# Fitting a nanobody to an MmcQ-like protein

How can a binder cover an oily patch without offending the charges around it? That was the problem posed by this site on an MmcQ-like protein from Bacillales, where nonpolar and aromatic side chains lay beside acids, amides and lysine across helices and loops.

The target sequence: MVTTDDVRDLALSLSETEEHEHLGKLSFRVRNKIFAVIQPDGVSVAMKTTHDNREAYTSIAPEVFRVPDSFAKLSFMMVRIDRINQKEFGDLLIQAWKLVSPKKLVKAYSESCNR

The starting nanobody (VHH): QGQLVESGGGLVQPGGSLRLSCADAGDDFELIYAAWYRQAPGKERELVARIDDEGSTTYADFVKGRFTISRDNAKSTLYLQMNSLKPEDTAMYYCARLTRDPVTEKLYLYWGQGTRVTVSA

Computed backbone of the complex, before any changes:
């Protein structure tokens, strides 16, 4: 199970991530591009993804991953953090961060992991 | 890209048991989820049980302790032990597997063709 504190701690560990609060939502961004948003309910996080990946996740685990109607044309999905393990959430958050990050930042991250 | 192959379905009386098996597609990628779904005629496909890469399980409310999902770690074979079967359990049962290529991060979602379970007096 993942808590909102876990989300915040992991997101802020990723390079150039900035935390912003607006209208009861806590967003995480790289150079003002949002990759994750903690929802006011404290159990949901909107996460940057691809349309192909969110189709796969929502197909096999629809109670964990869903696409609200408002997200239909966005590259985000809603994740229940109380229904996902920490390793998978971490993998998803890193992928979301990569999708909004400059290529050189992603390359630097990948090189640090290969040591 | 392989196909998942279910087996173990059949006709059984109420109160009986069946054990469903699902042979893995054979890719070496990282497992994210494996699951059993079912679909009765005229109804939408619904989750029966899911197991994640850490062995944590999720069951639909209608299962009520009657079914057990498990994986054989050595063979990547998925099982569903079904006990105390009811006529309401009559459906096509499908297995599903979601994996991630650790290099490309591409996801692969596999579904089987299904095995029929019929519970009738």
């Amino acid at each position: 199970m993942v808590t909102t504190d876990d989300v915040r701690d992991l997101a802020l560990s990723l390079s150039e991530t900035e935390e912003h609060e607006h209208l009861g939502k806590l967003s995480f961004r790289v150079r003002n591009k949002i990759f994750a948003v903690i929802q006011p309910d404290g159990v949901s996080v909107a996460m940057k993804t691809t349309h192909d990946n969110r189709e796969a996740y929502t197909s096999i685990a629809p109670e964990v991953f869903r696409v609200p109607d408002s997200f239909a044309k966005l590259s985000f999905m809603m994740v229940r953090i109380d229904r996902i393990n920490q390793k998978e959430f971490g993998d998803l958050l890193i992928q979301a961060w990569k999708l909004v990050s400059p290529k050189k930042l992603v390359k630097a991250y990948s090189e640090s992991c290969n040591r | 890209q392989g196909q998942l192959v279910e087996s173990g379905g059949g006709l059984v009386q109420p109160g009986g048991s069946l054990r469903l098996s699902c042979a893995d597609a054979g890719d070496d990628f990282e497992l994210i989820y494996a699951a059993w779904y079912r679909q009765a005629p005229g109804k939408e496909r619904e989750l029966v049980a899911r197991i994640d890469d850490e062995g944590s399980t999720t069951y639909a409310d209608f299962v009520k302790g009657r079914f057990t999902i498990s994986r054989d770690n050595a063979k990547s074979t998925l099982y569903l032990q079904m006990n105390s079967l009811k006529p309401e359990d009559t459906a096509m049962y499908y297995c599903a597997r979601l994996t991630r290529d650790p290099v490309t991060e591409k996801l692969y979602l596999y579904w089987g063709q299904g095995t029929r379970v019929t519970v009738s007096a």

Residues are numbered sequentially along each chain, not by an antibody scheme. All structures and outcomes here were computed, and none was confirmed by experiment. Each candidate added one mutation to the reference, the best design up to that point, and was compared with it.

## Glycine in place of Glu105

Glycine in place of Glu105, in the binder's CDR3 loop, was expected to enhance affinity. The glutamate's salt bridge to target Lys98 disappeared, while the backbones of binder Gly105 and Leu107 gained hydrogen bonds to target Asn53. Glycine's flexibility may have let the loop settle against the helix. This candidate became the reference.

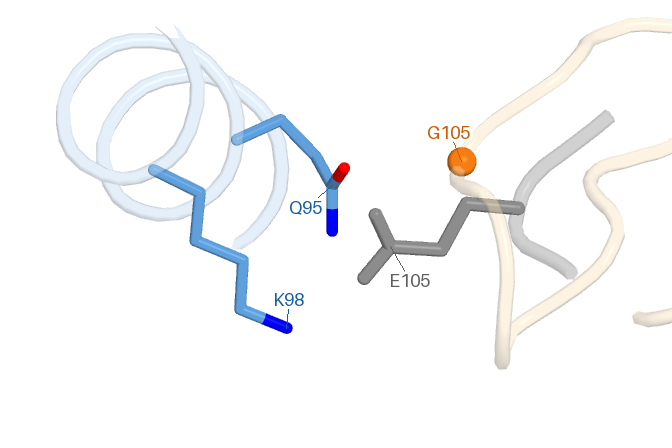
Binder Glu105 (gray) and its glycine replacement (orange), with target Gln95 and Lys98 (blue). Each close-up shows one of several predicted models, with close polar atoms joined by dashes; the description keeps to bonds found in a majority of the models.

## Phenylalanine in place of Leu107

With phenylalanine in place of Leu107 in CDR3, the nanobody was far less likely to bind, by the model. Leucine had rested against target Asn53, Ala56 and Tyr57. The mutant could not be placed reliably on the target, so its contacts are unknown, though the rigid ring may have been too bulky. Leucine stayed.

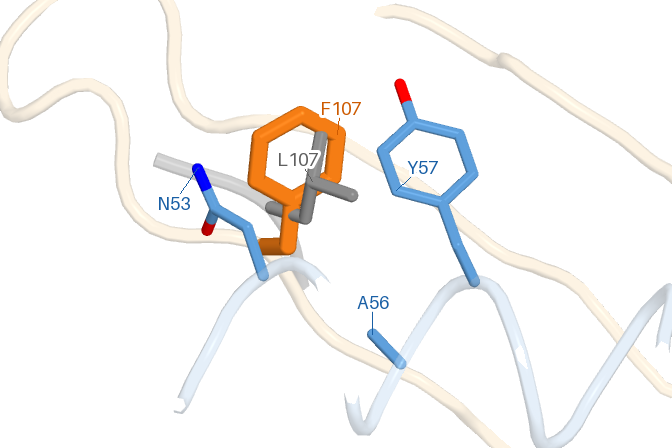
Phenylalanine in place of binder Leu107, with target Asn53, Ala56 and Tyr57.

## Glycine in place of Tyr33

Glycine in place of Tyr33, in CDR1, was computed to be strongly unfavorable. The tyrosine had covered target Tyr57, Ile60, Ala61 and Phe65, and without it no dependable binding arrangement emerged. Removing the whole side chain probably left that nonpolar surface without a partner. The mutation was dropped.

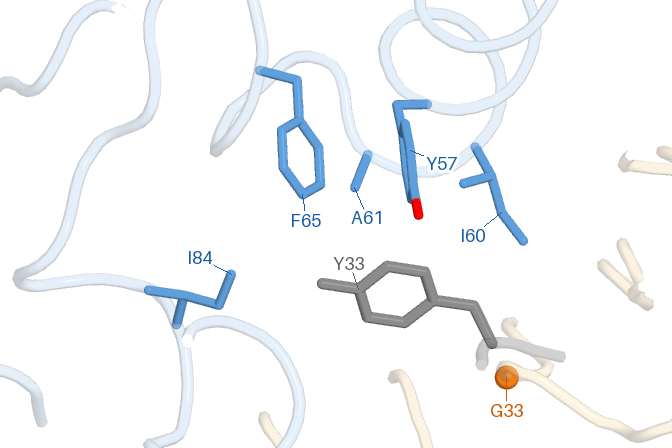
Glycine in place of binder Tyr33, with target Tyr57, Ile60, Ala61, Phe65 and Ile84.

## Threonine in place of Gly105

The candidate with threonine in place of Gly105 in CDR3 was predicted to bind more weakly. Threonine touched target Gln95 but gave up glycine's backbone hydrogen bond to target Asn53. A branched side chain restricts the backbone, which suggests that freedom to bend mattered more here than added contact. Glycine remained.

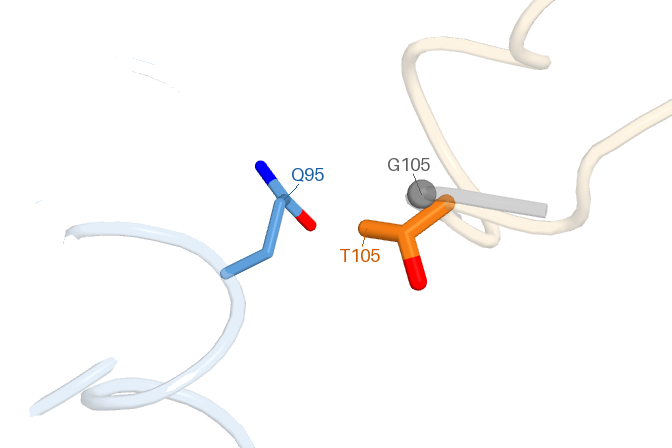
Threonine in place of binder Gly105, with target Gln95.

## Glutamine in place of Leu107

Glutamine in place of Leu107 in CDR3 was expected to reduce affinity. It still lay against target Asn53 and Tyr57 and hydrogen-bonded to the former, but contact with target Ala56 vanished, as did the bond from binder Gly105 to target Asn53. A polar amide seemed a poorer match for this partly nonpolar surface, and it was not kept.

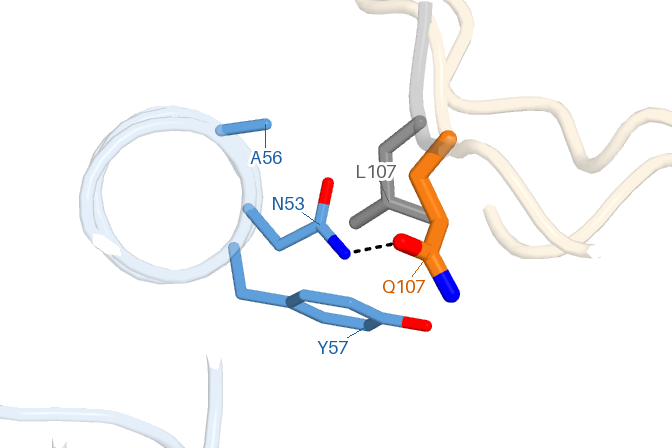
Glutamine in place of binder Leu107, with target Asn53, Ala56 and Tyr57.

## Proline in place of Arg97

Proline in place of Arg97, near the start of CDR3, was computed to be unfavorable. Arginine had only grazed target Ile60, and proline made no lasting contact. Over in CDR1, binder Ile32 lost touch with target Tyr57. Proline constrains the backbone and lacks an amide hydrogen, so it may have disturbed the loops' arrangement. The reference stood.

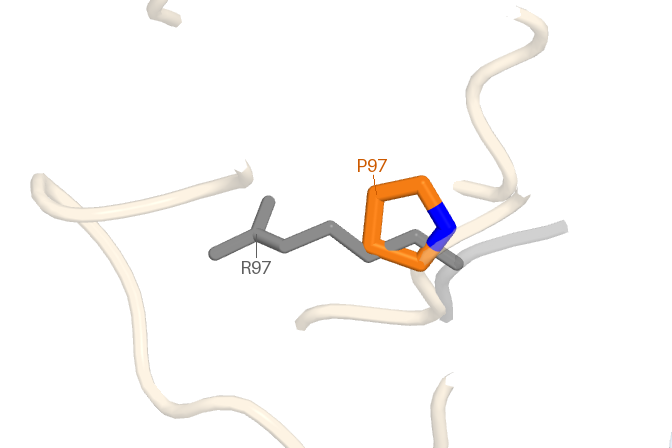
Proline in place of binder Arg97, with no target residue near enough to draw.

## Lysine in place of Arg50

Putting lysine in place of Arg50 in CDR2 led to weaker predicted binding. Lysine preserved the salt bridge to target Glu63 and the contact with target Ala61. However, arginine had also leaned on target Ile60 and hydrogen-bonded to its backbone, and lysine did neither. The broad guanidinium group apparently offered more than charge, and arginine was retained.

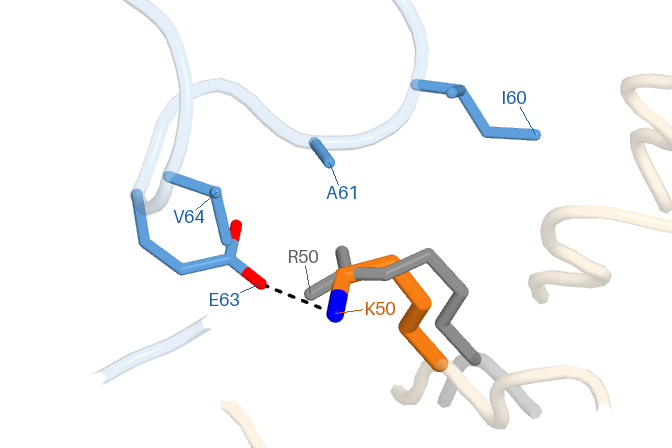
Lysine in place of binder Arg50, with target Ile60, Ala61, Glu63 and Val64.

## Arginine in place of Tyr33

Arginine in place of Tyr33 in CDR1 was expected to reduce affinity sharply. It traded the ring's nonpolar contacts for a salt bridge to target Glu88. Although binder Tyr37 gained contact with target Ile60, binder Arg50 lost its hydrogen bond to that residue. Target Tyr57 also lost its contact with binder Ile32 and its hydrogen bond from binder Arg100. An ion pair seemed poor compensation, and tyrosine stayed.

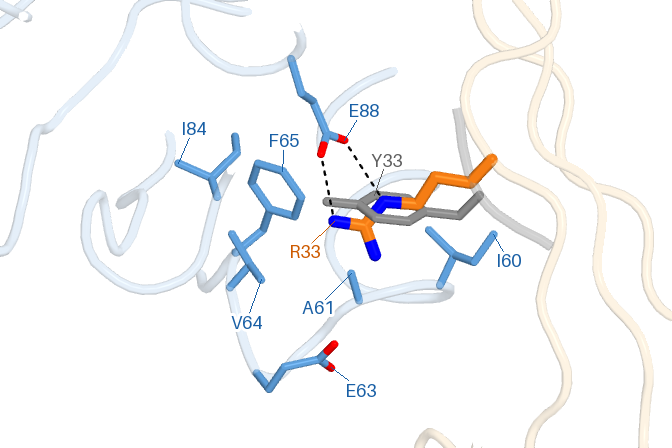
Arginine in place of binder Tyr33, with target residues including Ile60, Ala61, Phe65 and Glu88.

## Glutamine in place of Asp52

By the model, glutamine in place of Asp52 in CDR2 made the nanobody less likely to bind. Glutamine kept the hydrogen bond to target Asn85 and reached target Glu88, which binder Tyr33 now engaged too, while binder Tyr37 met target Ile60. But binder Ile32 parted from target Tyr57 and Glu88, and binder Asp53 lost its bond to target Asn85. The longer side chain may have displaced its neighbors. Aspartate was kept.

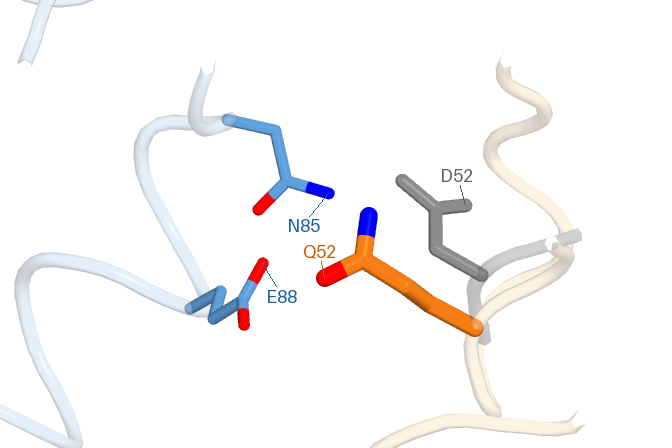
Glutamine in place of binder Asp52, with target Asn85 and Glu88.

## Leucine in place of Tyr33

With leucine in place of Tyr33 in CDR1, the candidate was predicted to bind much more weakly. Of the tyrosine's target partners, leucine reached only Ile60. Binder Ile32 also slipped off target Tyr57, and binder Asp53 no longer hydrogen-bonded to target Asn85. Taken with glycine and arginine, this suggested that the position needed a broad aromatic ring beyond mere hydrophobicity. The reference was unchanged.

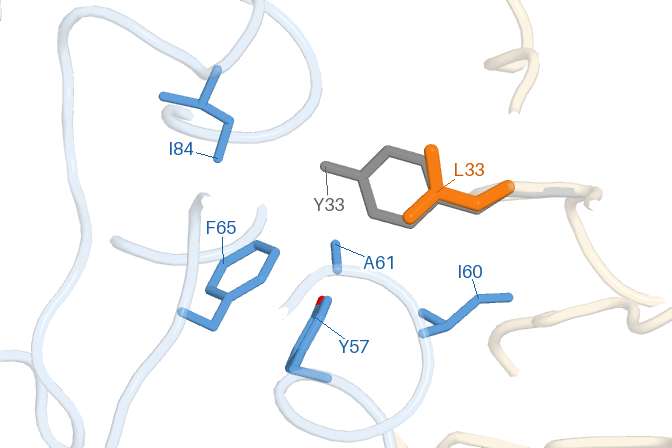
Leucine in place of binder Tyr33, with target Tyr57, Ile60, Ala61, Phe65 and Ile84.

## Histidine in place of Thr104

Histidine in place of Thr104, in CDR3, was computed to be unfavorable and was set aside. Threonine had merely brushed target Gln95, and histidine found no consistent partner. So small a difference in contacts does not explain the result.

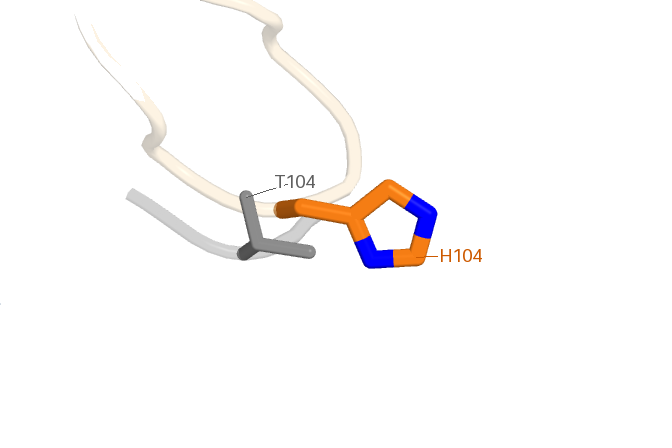
Histidine in place of binder Thr104, with no target residue near enough to draw.

## Serine in place of Asp53

The candidate with serine in place of Asp53 in CDR2 was predicted to bind more tightly. Serine kept the hydrogen bond to target Asn85 but surrendered a salt bridge to target Lys87, and the backbones of binder Gly105 and Leu107 let go of target Asn53. These losses do not explain the gain. Possibly it helped to remove a negative charge near target Glu88 and Asp91. Ser53 joined Gly105 in the reference.

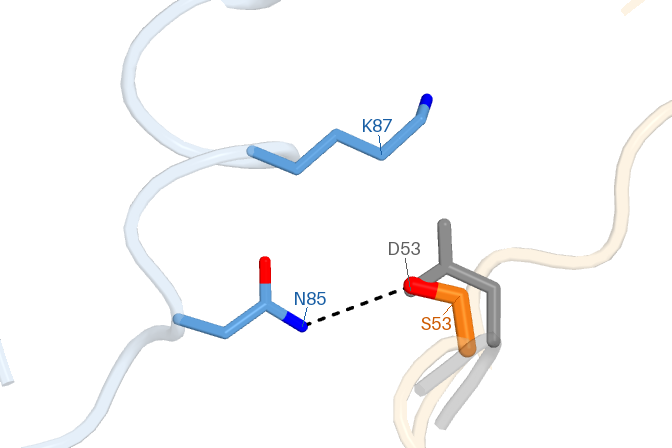
Serine in place of binder Asp53, with target Asn85 and Lys87.

## Valine in place of Leu107

Valine in place of Leu107 in CDR3 was expected to enhance affinity. Valine still nestled against target Asn53 and Tyr57, and backbone hydrogen bonds from binder positions 105 and 107 to that asparagine returned. Binder Ala35 now met target Ile60 and binder Leu98 met target Ala56, although binder Ser53 lost its bond to target Asn85. A shorter nonpolar side chain may have allowed a closer fit. This candidate became the reference.

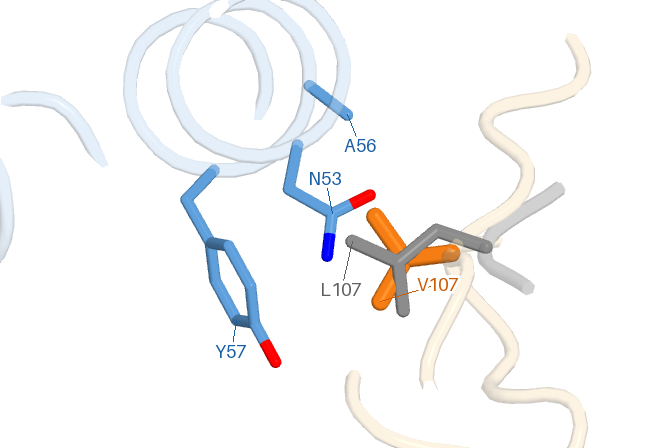
Valine in place of binder Leu107, with target Asn53, Ala56 and Tyr57.

## Lysine in place of Arg100

Lysine in place of Arg100, in CDR3, left predicted affinity about the same. Both side chains formed salt bridges with target Glu88 and Asp91 while lying near the like charge of target Lys87. Only arginine hydrogen-bonded to target Tyr57, so positive charge appeared to be the main requirement. The reference kept arginine.

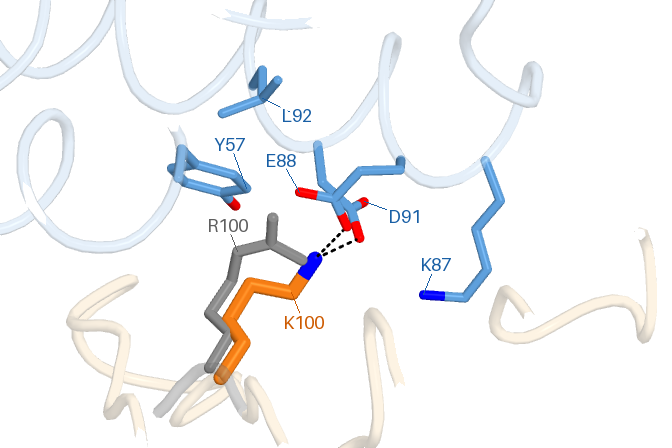
Lysine in place of binder Arg100, with target Tyr57, Lys87, Glu88, Asp91 and Leu92.

## Lysine in place of Arg97

Lysine in place of Arg97 in CDR3 was computed to be roughly neutral and was not carried forward. Each side chain only skimmed target Ile60. This tolerance fit the idea that proline's earlier cost came from the backbone, though a role for positive charge could not be excluded.

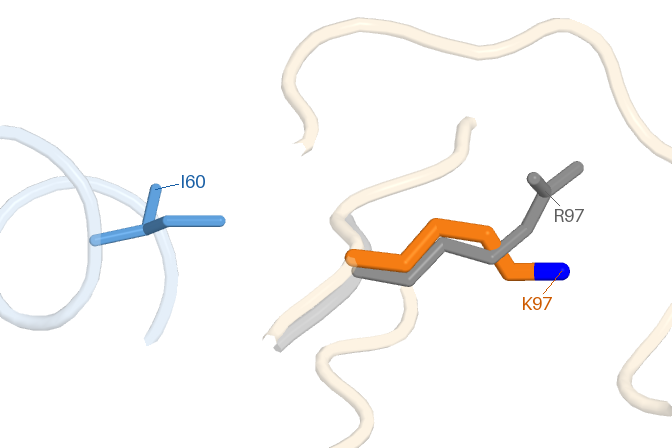
Lysine in place of binder Arg97, with target Ile60.

## Arginine in place of Ser53

With arginine in place of Ser53 in CDR2, the nanobody was about as likely to bind, by the model. Serine had only faint contact with target Asn85. Arginine stretched along target Lys87 and Glu88 and formed salt bridges with target Glu88 and Asp91, while binder Asp52 settled against target Asn85. Repulsion from the lysine and the cost of shedding water may have offset these gains. Serine stayed.

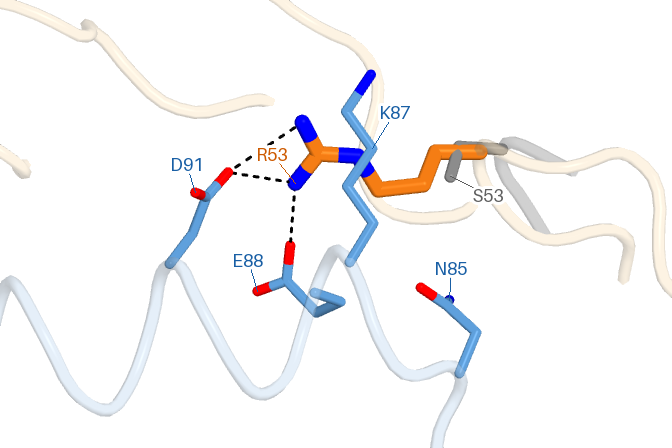
Arginine in place of binder Ser53, with target Asn85, Lys87, Glu88 and Asp91.

## Threonine in place of Leu109

Threonine in place of Leu109, in CDR3, was expected to reduce affinity greatly. Leucine had pressed against target Ala56 and Ile60, whereas threonine hardly reached target Ala56 and Ser59. Being shorter and more polar, it probably left this stretch of helix poorly covered. Leucine was retained.

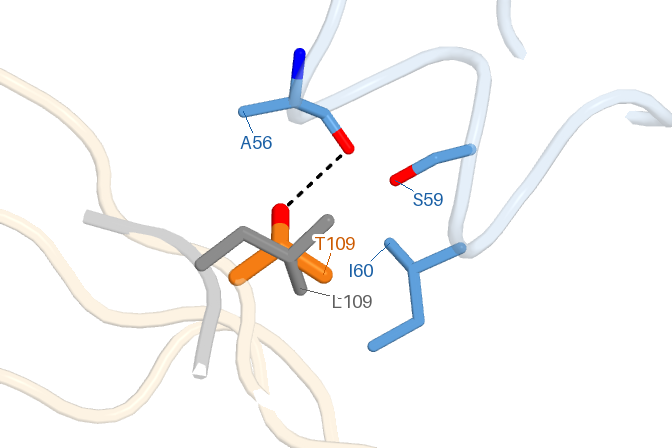
Threonine in place of binder Leu109, with target Ala56, Ser59 and Ile60.

## The resulting design

The best design combined serine in place of Asp53, glycine in place of Glu105 and valine in place of Leu107. It was predicted to bind far more tightly than the starting nanobody, with a confidently modelled interface.

Its sequence: QGQLVESGGGLVQPGGSLRLSCADAGDDFELIYAAWYRQAPGKERELVARIDSEGSTTYADFVKGRFTISRDNAKSTLYLQMNSLKPEDTAMYYCARLTRDPVTGKVYLYWGQGTRVTVSA

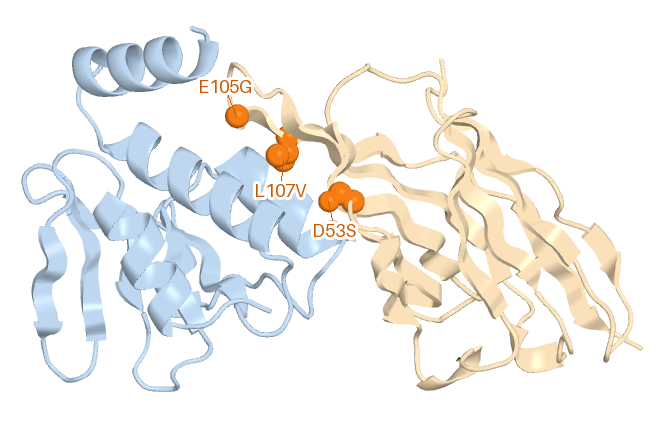
The whole complex, with the target in pale blue, the binder in pale orange and side chains that differ from the start as orange spheres.

## What this target wants from a binder

The predictions favored thorough coverage of target Ala56, Tyr57, Ile60, Ala61 and Phe65. On the binder, that meant an aromatic tyrosine at 33, a full-sized nonpolar leucine at 109 and a compact nonpolar valine at 107. Binder Ile32, Tyr37 and Leu98 also lined this patch, but were never varied.

Around that core, they favored binder Arg50 for reaching both target Glu63 and the Ile60 backbone, a short aspartate at binder position 52 facing target Asn85, and arginine or lysine at binder position 100 facing target Glu88 and Asp91. Flexible glycine did best at binder position 105, and serine or arginine was preferred to aspartate at 53.

The largest predicted penalties came from removing the binder's ring at 33, introducing one at 107 or putting a small polar residue at 109. Proline at 97, histidine at 104 and glutamine at 52 or 107 were also disfavored. Salt bridges alone were a poor guide: the predictions could improve when one was removed, and fell steeply when one was gained at the expense of the nonpolar core.